An arginine on a loop of the target, a SpoVG family protein from an unclassified Hydrogenobaculum, sits among acidic and aromatic side chains of the starting antibody Fv. All structures and binding changes here are computed, and none is confirmed by measurement.

Target: MNVYIEKFYSFEVDYRNYRVLGYVDVKLENAVRLKYIKVLQNKLDNSVFLQMPTCKDSKKPFFELLDQNITEYIKQNVLKMLSENL

Starting Fv: VH: QVQLVESGGGVVQPGRSLRLSCAASGFTFSKADMHWVRQAPGKGLEWVAVITRNGIFKSYIESVKGRFTISRDNSKNTLYLQMNSLRVEDTAVYYCALDYEGEDEDEFNWGQGTLVTVSS VL: DVVMTQSPLSLAVTLGQPASISCRSTQSLVDIDGETYLNWFQQRPGQSPRRLIYKASKRASGVPDRFSGSESGTDFTLKISRVEAEDVGLYYCMQDDQSPFTFGQGTKVEIK

In silico complex, binder last:
Amino acid sequence: MNVYIEKFYSFEVDYRNYRVLGYVDVKLENAVRLKYIKVLQNKLDNSVFLQMPTCKDSKKPFFELLDQNITEYIKQNVLKMLSENL
Amino acid sequence: QVQLVESGGGVVQPGRSLRLSCAASGFTFSKADMHWVRQAPGKGLEWVAVITRNGIFKSYIESVKGRFTISRDNSKNTLYLQMNSLRVEDTAVYYCALDYEGEDEDEFNWGQGTLVTVSS
Amino acid sequence: DVVMTQSPLSLAVTLGQPASISCRSTQSLVDIDGETYLNWFQQRPGQSPRRLIYKASKRASGVPDRFSGSESGTDFTLKISRVEAEDVGLYYCMQDDQSPFTFGQGTKVEIK
């Protein structure tokens, strides 16, 4: 599956248990654009994870990435972008 | 029994520095996030800063950014607050507080506080 | 910054009667783990604060069961089912969801 990182919006906000690193837009198979995927860092173990946009009322995600290789690809590319800007 | 003992407060002139210490005992220091909270005389509580249990993440109120530095030494069970470029509005009792989240219990405990007076 | 607004700022209560303190947040305090990061602290005259309630509704260890917390959206309530003489003091709500963490203005509780 072709995954293209279209844009990363760097935006840091500190929460109690995590730090928001920003948001990412991705394009899948040159056919589907997923917008505003939140990129977070766990403050306990420093690991990066993603949160899909959620419905305000139910707090449930609008969509899910079922293939973890896609999730991992997005995480690694965002981490690379952040490390190159340090 | 949990104990938190602040020290290092005193009377100083504006522009000077102080270093506060908080000695901790009676719990596993390296498992707790640590906070500084201040209370100006006759006023309410104001959160100042937090440092995570591993010392990596630090956050401050805007008015002290660039002037105050929170730090910890887990080998000495001690929390610090380096306060530079002190101003009159920094006058307060400074409390350290532990913040522990476990599976079956959460704790948030305060020390007795140390008074910092900044006056000309 | 998240603003926490308490009401009332002062409350005179008859011994043995219920008391209620409200706190409103300018935004949701619900984290991605589904927990609500709202605390209630008590500060007795001349003492350091102590935590009564965490995660909006959970009683801290050693806190009498006459204290309870509840939430409705961004509105939070601390209730004392029967006020005792030892309950005199200042009460603060505090959010610890988003930095900077913030307290309400405080509510003074006294016996009339």

That arginine is target R16, with numbering sequential along each chain. Each mutant is compared with the parent, the best design so far.

Problem: What does heavy-chain F57Y (CDR-H2) + light-chain S99P (CDR-L3) do?

Solution: Predicted binding is weaker. The tyrosine hydrogen-bonds to target D14 and K43 but leaves R19 and Q41. Proline, which has no amide hydrogen, loses the serine's backbone hydrogen bond to target D14, a possible cause.

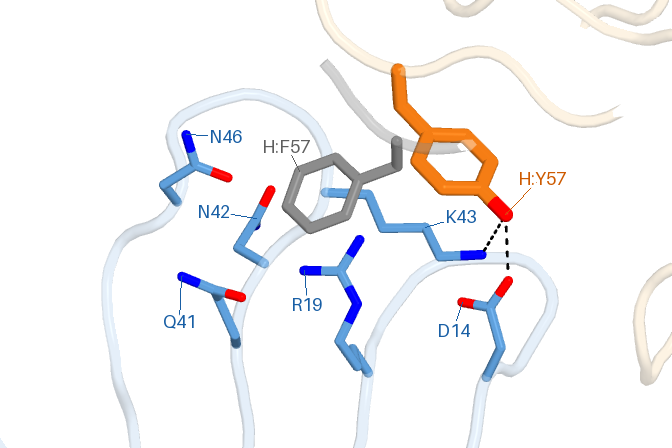
Heavy-chain F57Y near target D14, R19 and K43, with the old side chain gray, the new orange and the target blue. In every panel, a dashed line is a polar contact in that particular model; only those that persist from model to model count as bonds in the text.

Problem: How does light-chain D96R, in CDR-L3, fare?

Solution: It is far less likely to bind, by the model, and has no reliable pose. The aspartate forms a salt bridge with target R16, which another positive charge probably repels.

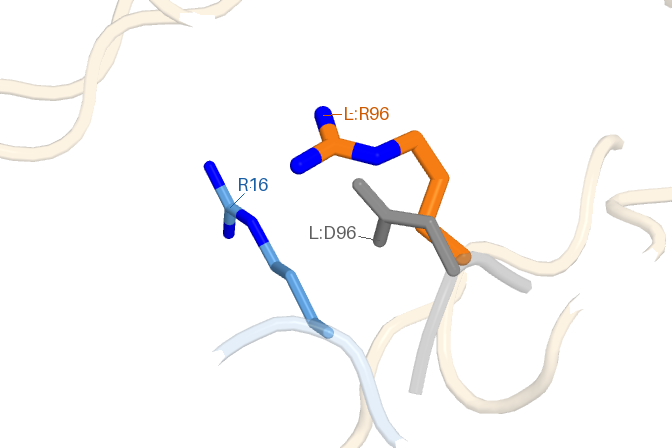
Light-chain D96R with target R16.

Problem: What about light-chain Y37K (CDR-L1) + D96E?

Solution: Predicted binding is much weaker, again without a dependable pose. Glutamate keeps the negative charge, while lysine replaces a tyrosine that lies against target R16 and hydrogen-bonds to N17. Either mutation could be responsible.

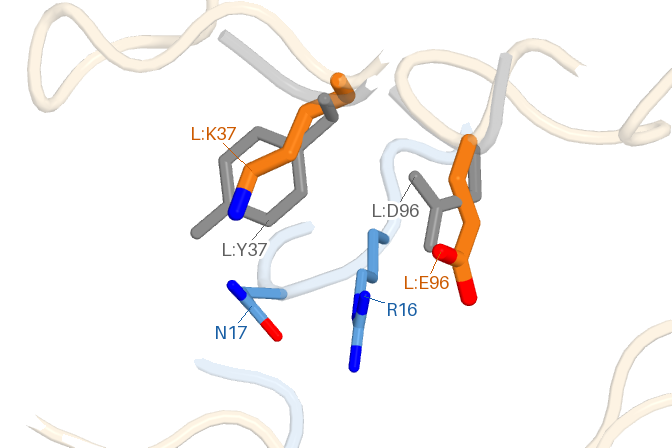
Light-chain Y37K + D96E with target R16 and N17.

Problem: What follows from heavy-chain E101S, in CDR-H3?

Solution: The modelled interaction is about unchanged, and the parent stays. Serine gives up the salt bridge to target R16, so this bridge seems dispensable while the other acids remain.

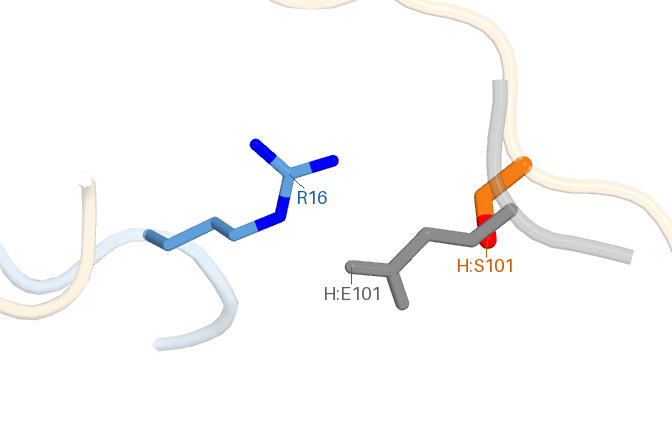
Heavy-chain E101S with target R16.

Problem: What does light-chain S28D (CDR-L1) + D97L (CDR-L3) do?

Solution: It is predicted to stabilize the complex and becomes the parent. Where serine only grazes target K59, aspartate forms a salt bridge. Leucine keeps the backbone hydrogen bond to target R16 and the packing on Y15, whose ring may prefer a nonpolar neighbor. Heavy-chain CDR-H2 also gains contact with target L44 and D14. Neither mutation can be credited alone.

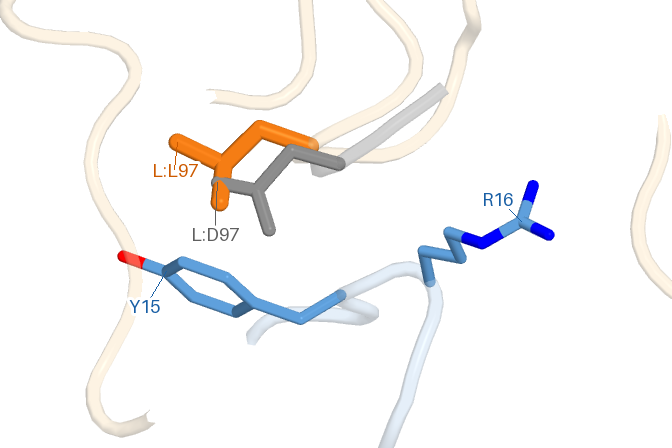
Light-chain D97L with target Y15 and R16.

Problem: How does heavy-chain D99S, in CDR-H3, compare?

Solution: The modelled interaction gets weaker. The salt bridge to target R16 shrinks to a glancing contact, and light-chain Y37 loses its hydrogen bond to target N17. This acid apparently matters more than heavy-chain E101.

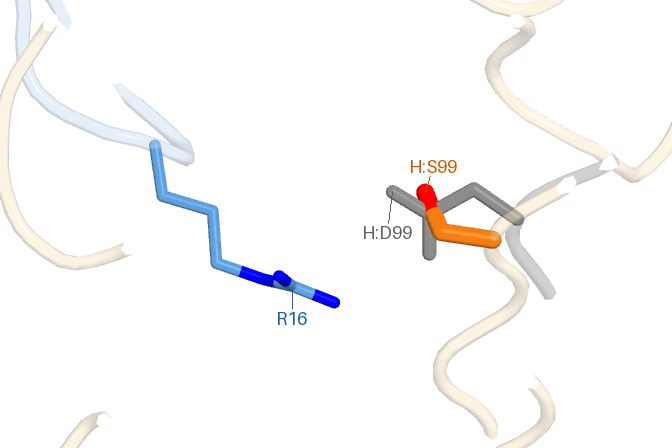
Heavy-chain D99S with target R16.

Problem: What happens with heavy-chain T52L + F57I, both in CDR-H2?

Solution: Predicted binding is much weaker. Leucine touches target K43 as well as L44, but isoleucine loses the phenylalanine's contact with target D14. Light-chain Y37 also loses its bond to target N17, suggesting a wider disturbance.

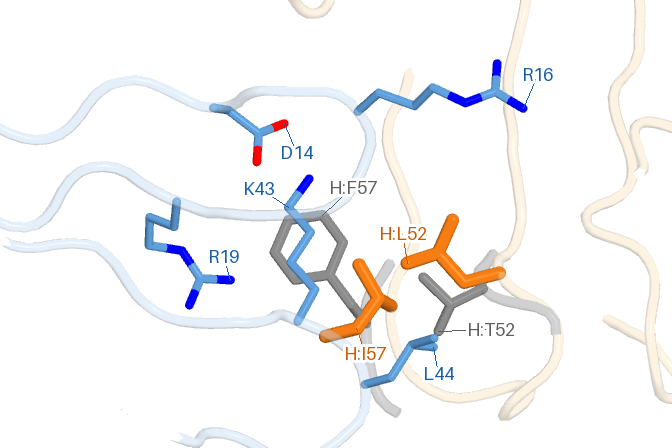
Heavy-chain T52L + F57I near target D14, K43 and L44.

Problem: And light-chain D31S (CDR-L1) + D96S?

Solution: The pair is predicted to destabilize the complex greatly. Light-chain D31 hydrogen-bonds to target Y18, and light-chain D96 pairs with target R16. The short, neutral serines hardly reach either partner, and both losses may contribute.

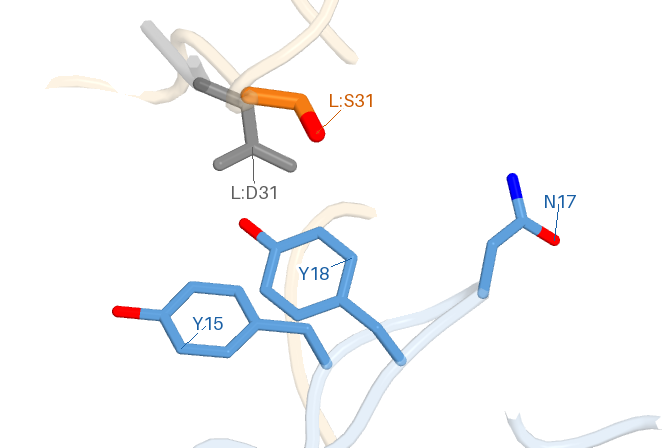
Light-chain D31S near target N17 and Y18.

Problem: What does light-chain D31E + S99N change?

Solution: Predicted binding stays about level, so the parent is kept. Glutamate preserves the hydrogen bond to target Y18, and asparagine adds one to target D14 alongside the backbone bond. Contacts lost elsewhere, with target V13, N17 and Y18, may offset that gain.

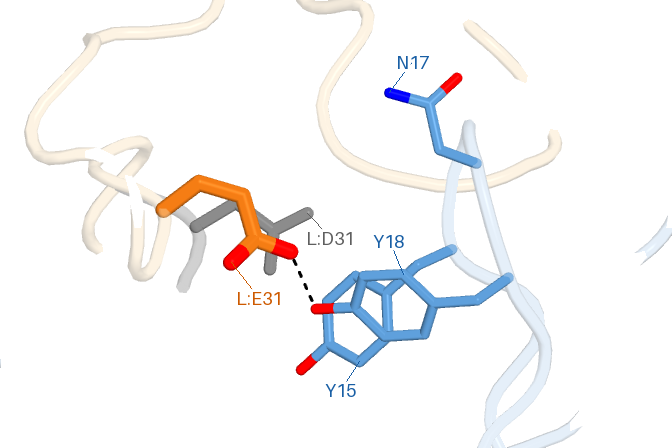
Light-chain D31E near target N17 and Y18.

Problem: How does light-chain Y37L + F101P (CDR-L3) fare?

Solution: This mutant is far less likely to bind, by the model. Leucine still touches target R16 but cannot hydrogen-bond to N17, and proline loses the phenylalanine's contact with R16. Aromatic faces suit arginine's flat, charged tip, so removing both rings plausibly hurts. Light-chain D31 also leaves target Y18.

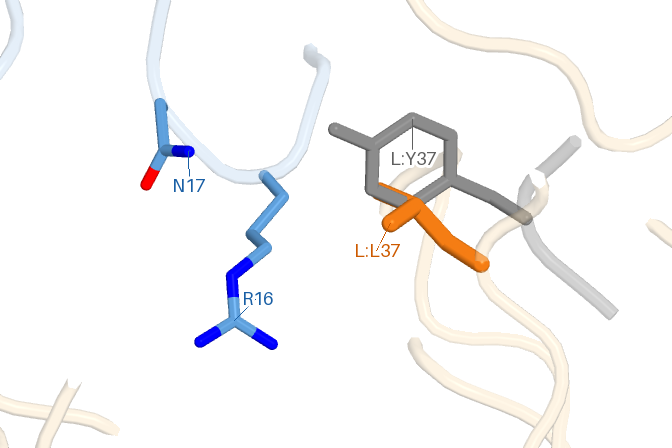
Light-chain Y37L with target R16 and N17.

Problem: What comes of heavy-chain D99E + light-chain Q98G (CDR-L3)?

Solution: The modelled interaction gets much weaker, and no trustworthy pose emerges. The longer acid may fit poorly against target R16, or glycine may loosen the loop while removing the side chain that rests on target V13.

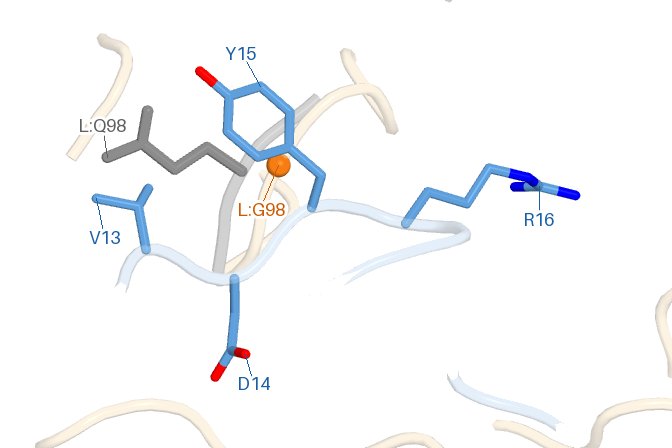
Light-chain Q98G near target V13, D14 and Y15.

Problem: What does heavy-chain F57I do alone?

Solution: It is predicted to destabilize the complex sharply. Isoleucine keeps target K43 and touches R19 but loses D14, while heavy-chain T52 leaves target L44. A flat ring seems to fit here better than a branched chain.

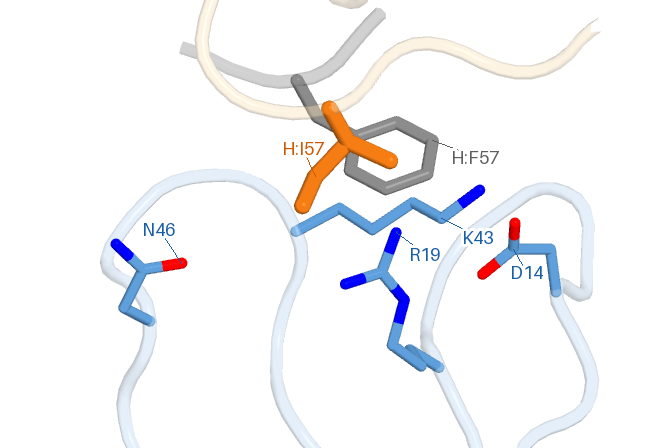
Heavy-chain F57I near target D14, R19 and K43.

Problem: And light-chain Y37K alone?

Solution: Predicted binding is much weaker, with no credible pose. Lysine removes the ring beside target R16 and the hydroxyl available to N17, and probably brings like charges together. This mutation could by itself account for the earlier result with light-chain D96E.

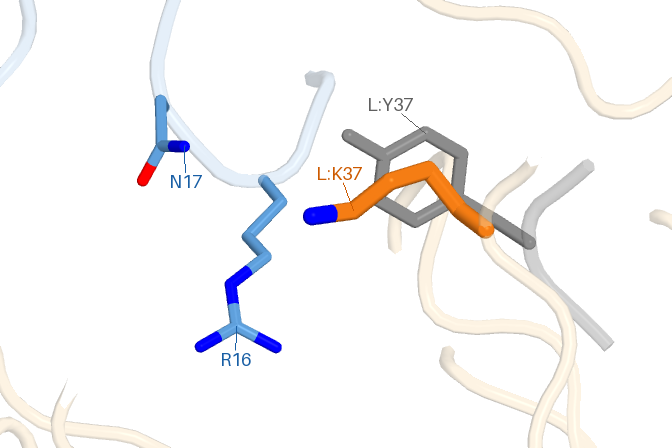
Light-chain Y37K with target R16 and N17.

Problem: How does heavy-chain S59G (CDR-H2) + light-chain Q98Y compare?

Solution: It is less likely to bind, by the model. Tyrosine keeps target V13 and adds Y15, while glycine loses a faint contact with target D14. Losses elsewhere, at target D14, N17 and L44, may outweigh the added packing.

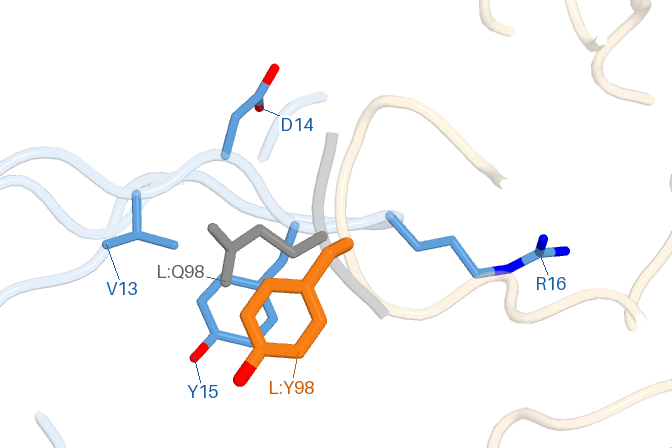
Light-chain Q98Y near target V13 and Y15.

Problem: What results from heavy-chain T52F + light-chain Y37K?

Solution: The modelled interaction gets much weaker. Phenylalanine reaches target K43 as well as L44, but lysine keeps neither of the tyrosine's contacts with target R16 and N17. Since the lysine is so costly alone, the phenylalanine's effect is unclear.

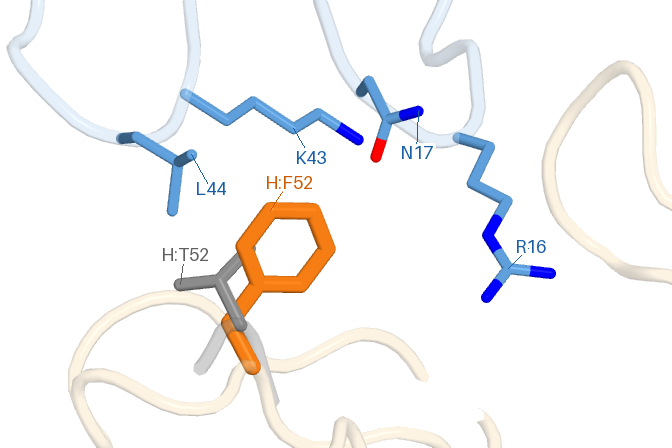
Heavy-chain T52F near target K43 and L44.

Problem: What about heavy-chain F57E + light-chain I32F (CDR-L1)?

Solution: Predicted binding is far weaker. Glutamate trades contact with target D14 for a salt bridge to R19, and the new phenylalanine adds target L40 and F49 to Y18 and Q51. These gains do not explain the result, though losing the heavy-chain ring might.

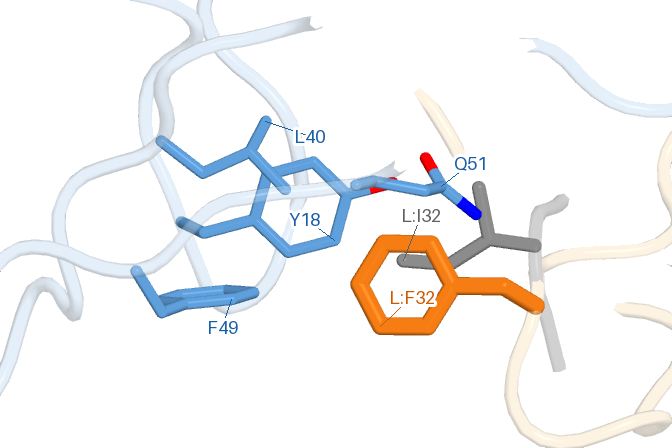
Light-chain I32F among target Y18, L40, F49 and Q51.

Problem: What does light-chain S99I do?

Solution: The modelled interaction gets stronger, and this mutant becomes the parent. Isoleucine keeps the backbone hydrogen bond to target D14 and adds packing against Y15, while light-chain D31 gains a hydrogen bond to target N17. Proline also reaches Y15 but lacks the backbone bond, so having both may be the advantage.

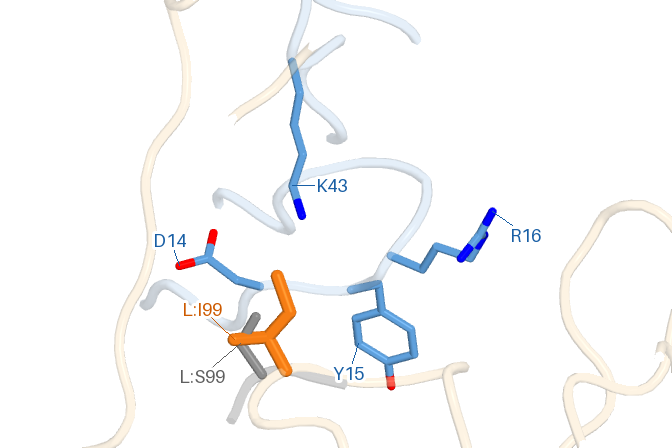
Light-chain S99I near target D14 and Y15.

The best design carries light-chain S28D + D97L + S99I. Its predicted binding is much stronger than the starting Fv's, and its modelled interface is moderately confident.

Final Fv: VH: QVQLVESGGGVVQPGRSLRLSCAASGFTFSKADMHWVRQAPGKGLEWVAVITRNGIFKSYIESVKGRFTISRDNSKNTLYLQMNSLRVEDTAVYYCALDYEGEDEDEFNWGQGTLVTVSS VL: DVVMTQSPLSLAVTLGQPASISCRSTQDLVDIDGETYLNWFQQRPGQSPRRLIYKASKRASGVPDRFSGSESGTDFTLKISRVEAEDVGLYYCMQDLQIPFTFGQGTKVEIK

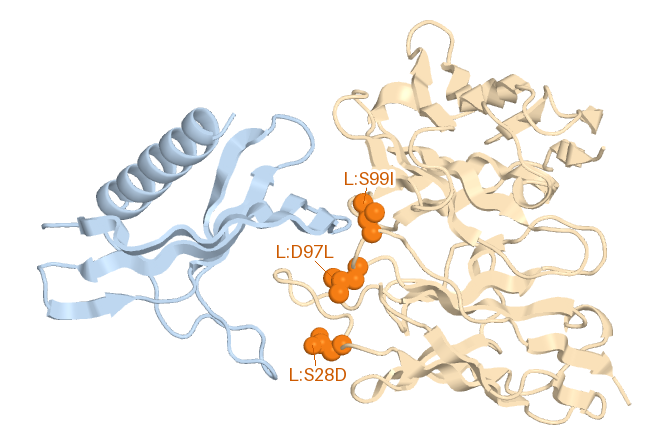
The final complex, with the target pale blue, the binder pale orange and the mutated side chains as orange spheres.

The predictions favor surrounding target R16 with acids and rings: heavy-chain D99 and light-chain D96, Y37 and probably F101, with heavy-chain E101 optional. Along target D14 to R16, they favor backbone hydrogen bonds from light-chain 97 and 99, with nonpolar side chains against target Y15. An acid at light-chain 31 appears to suit target Y18, and one at light-chain 28 pairs with target K59, although its separate value is untested. Heavy-chain 57 does best as phenylalanine, lying against target D14, R19 and K43.

The predictions argue against positive charges near target R16, against replacing the interface rings, and tentatively against proline at light-chain 99. Extra contacts do not ensure stronger predicted binding when existing ones are lost.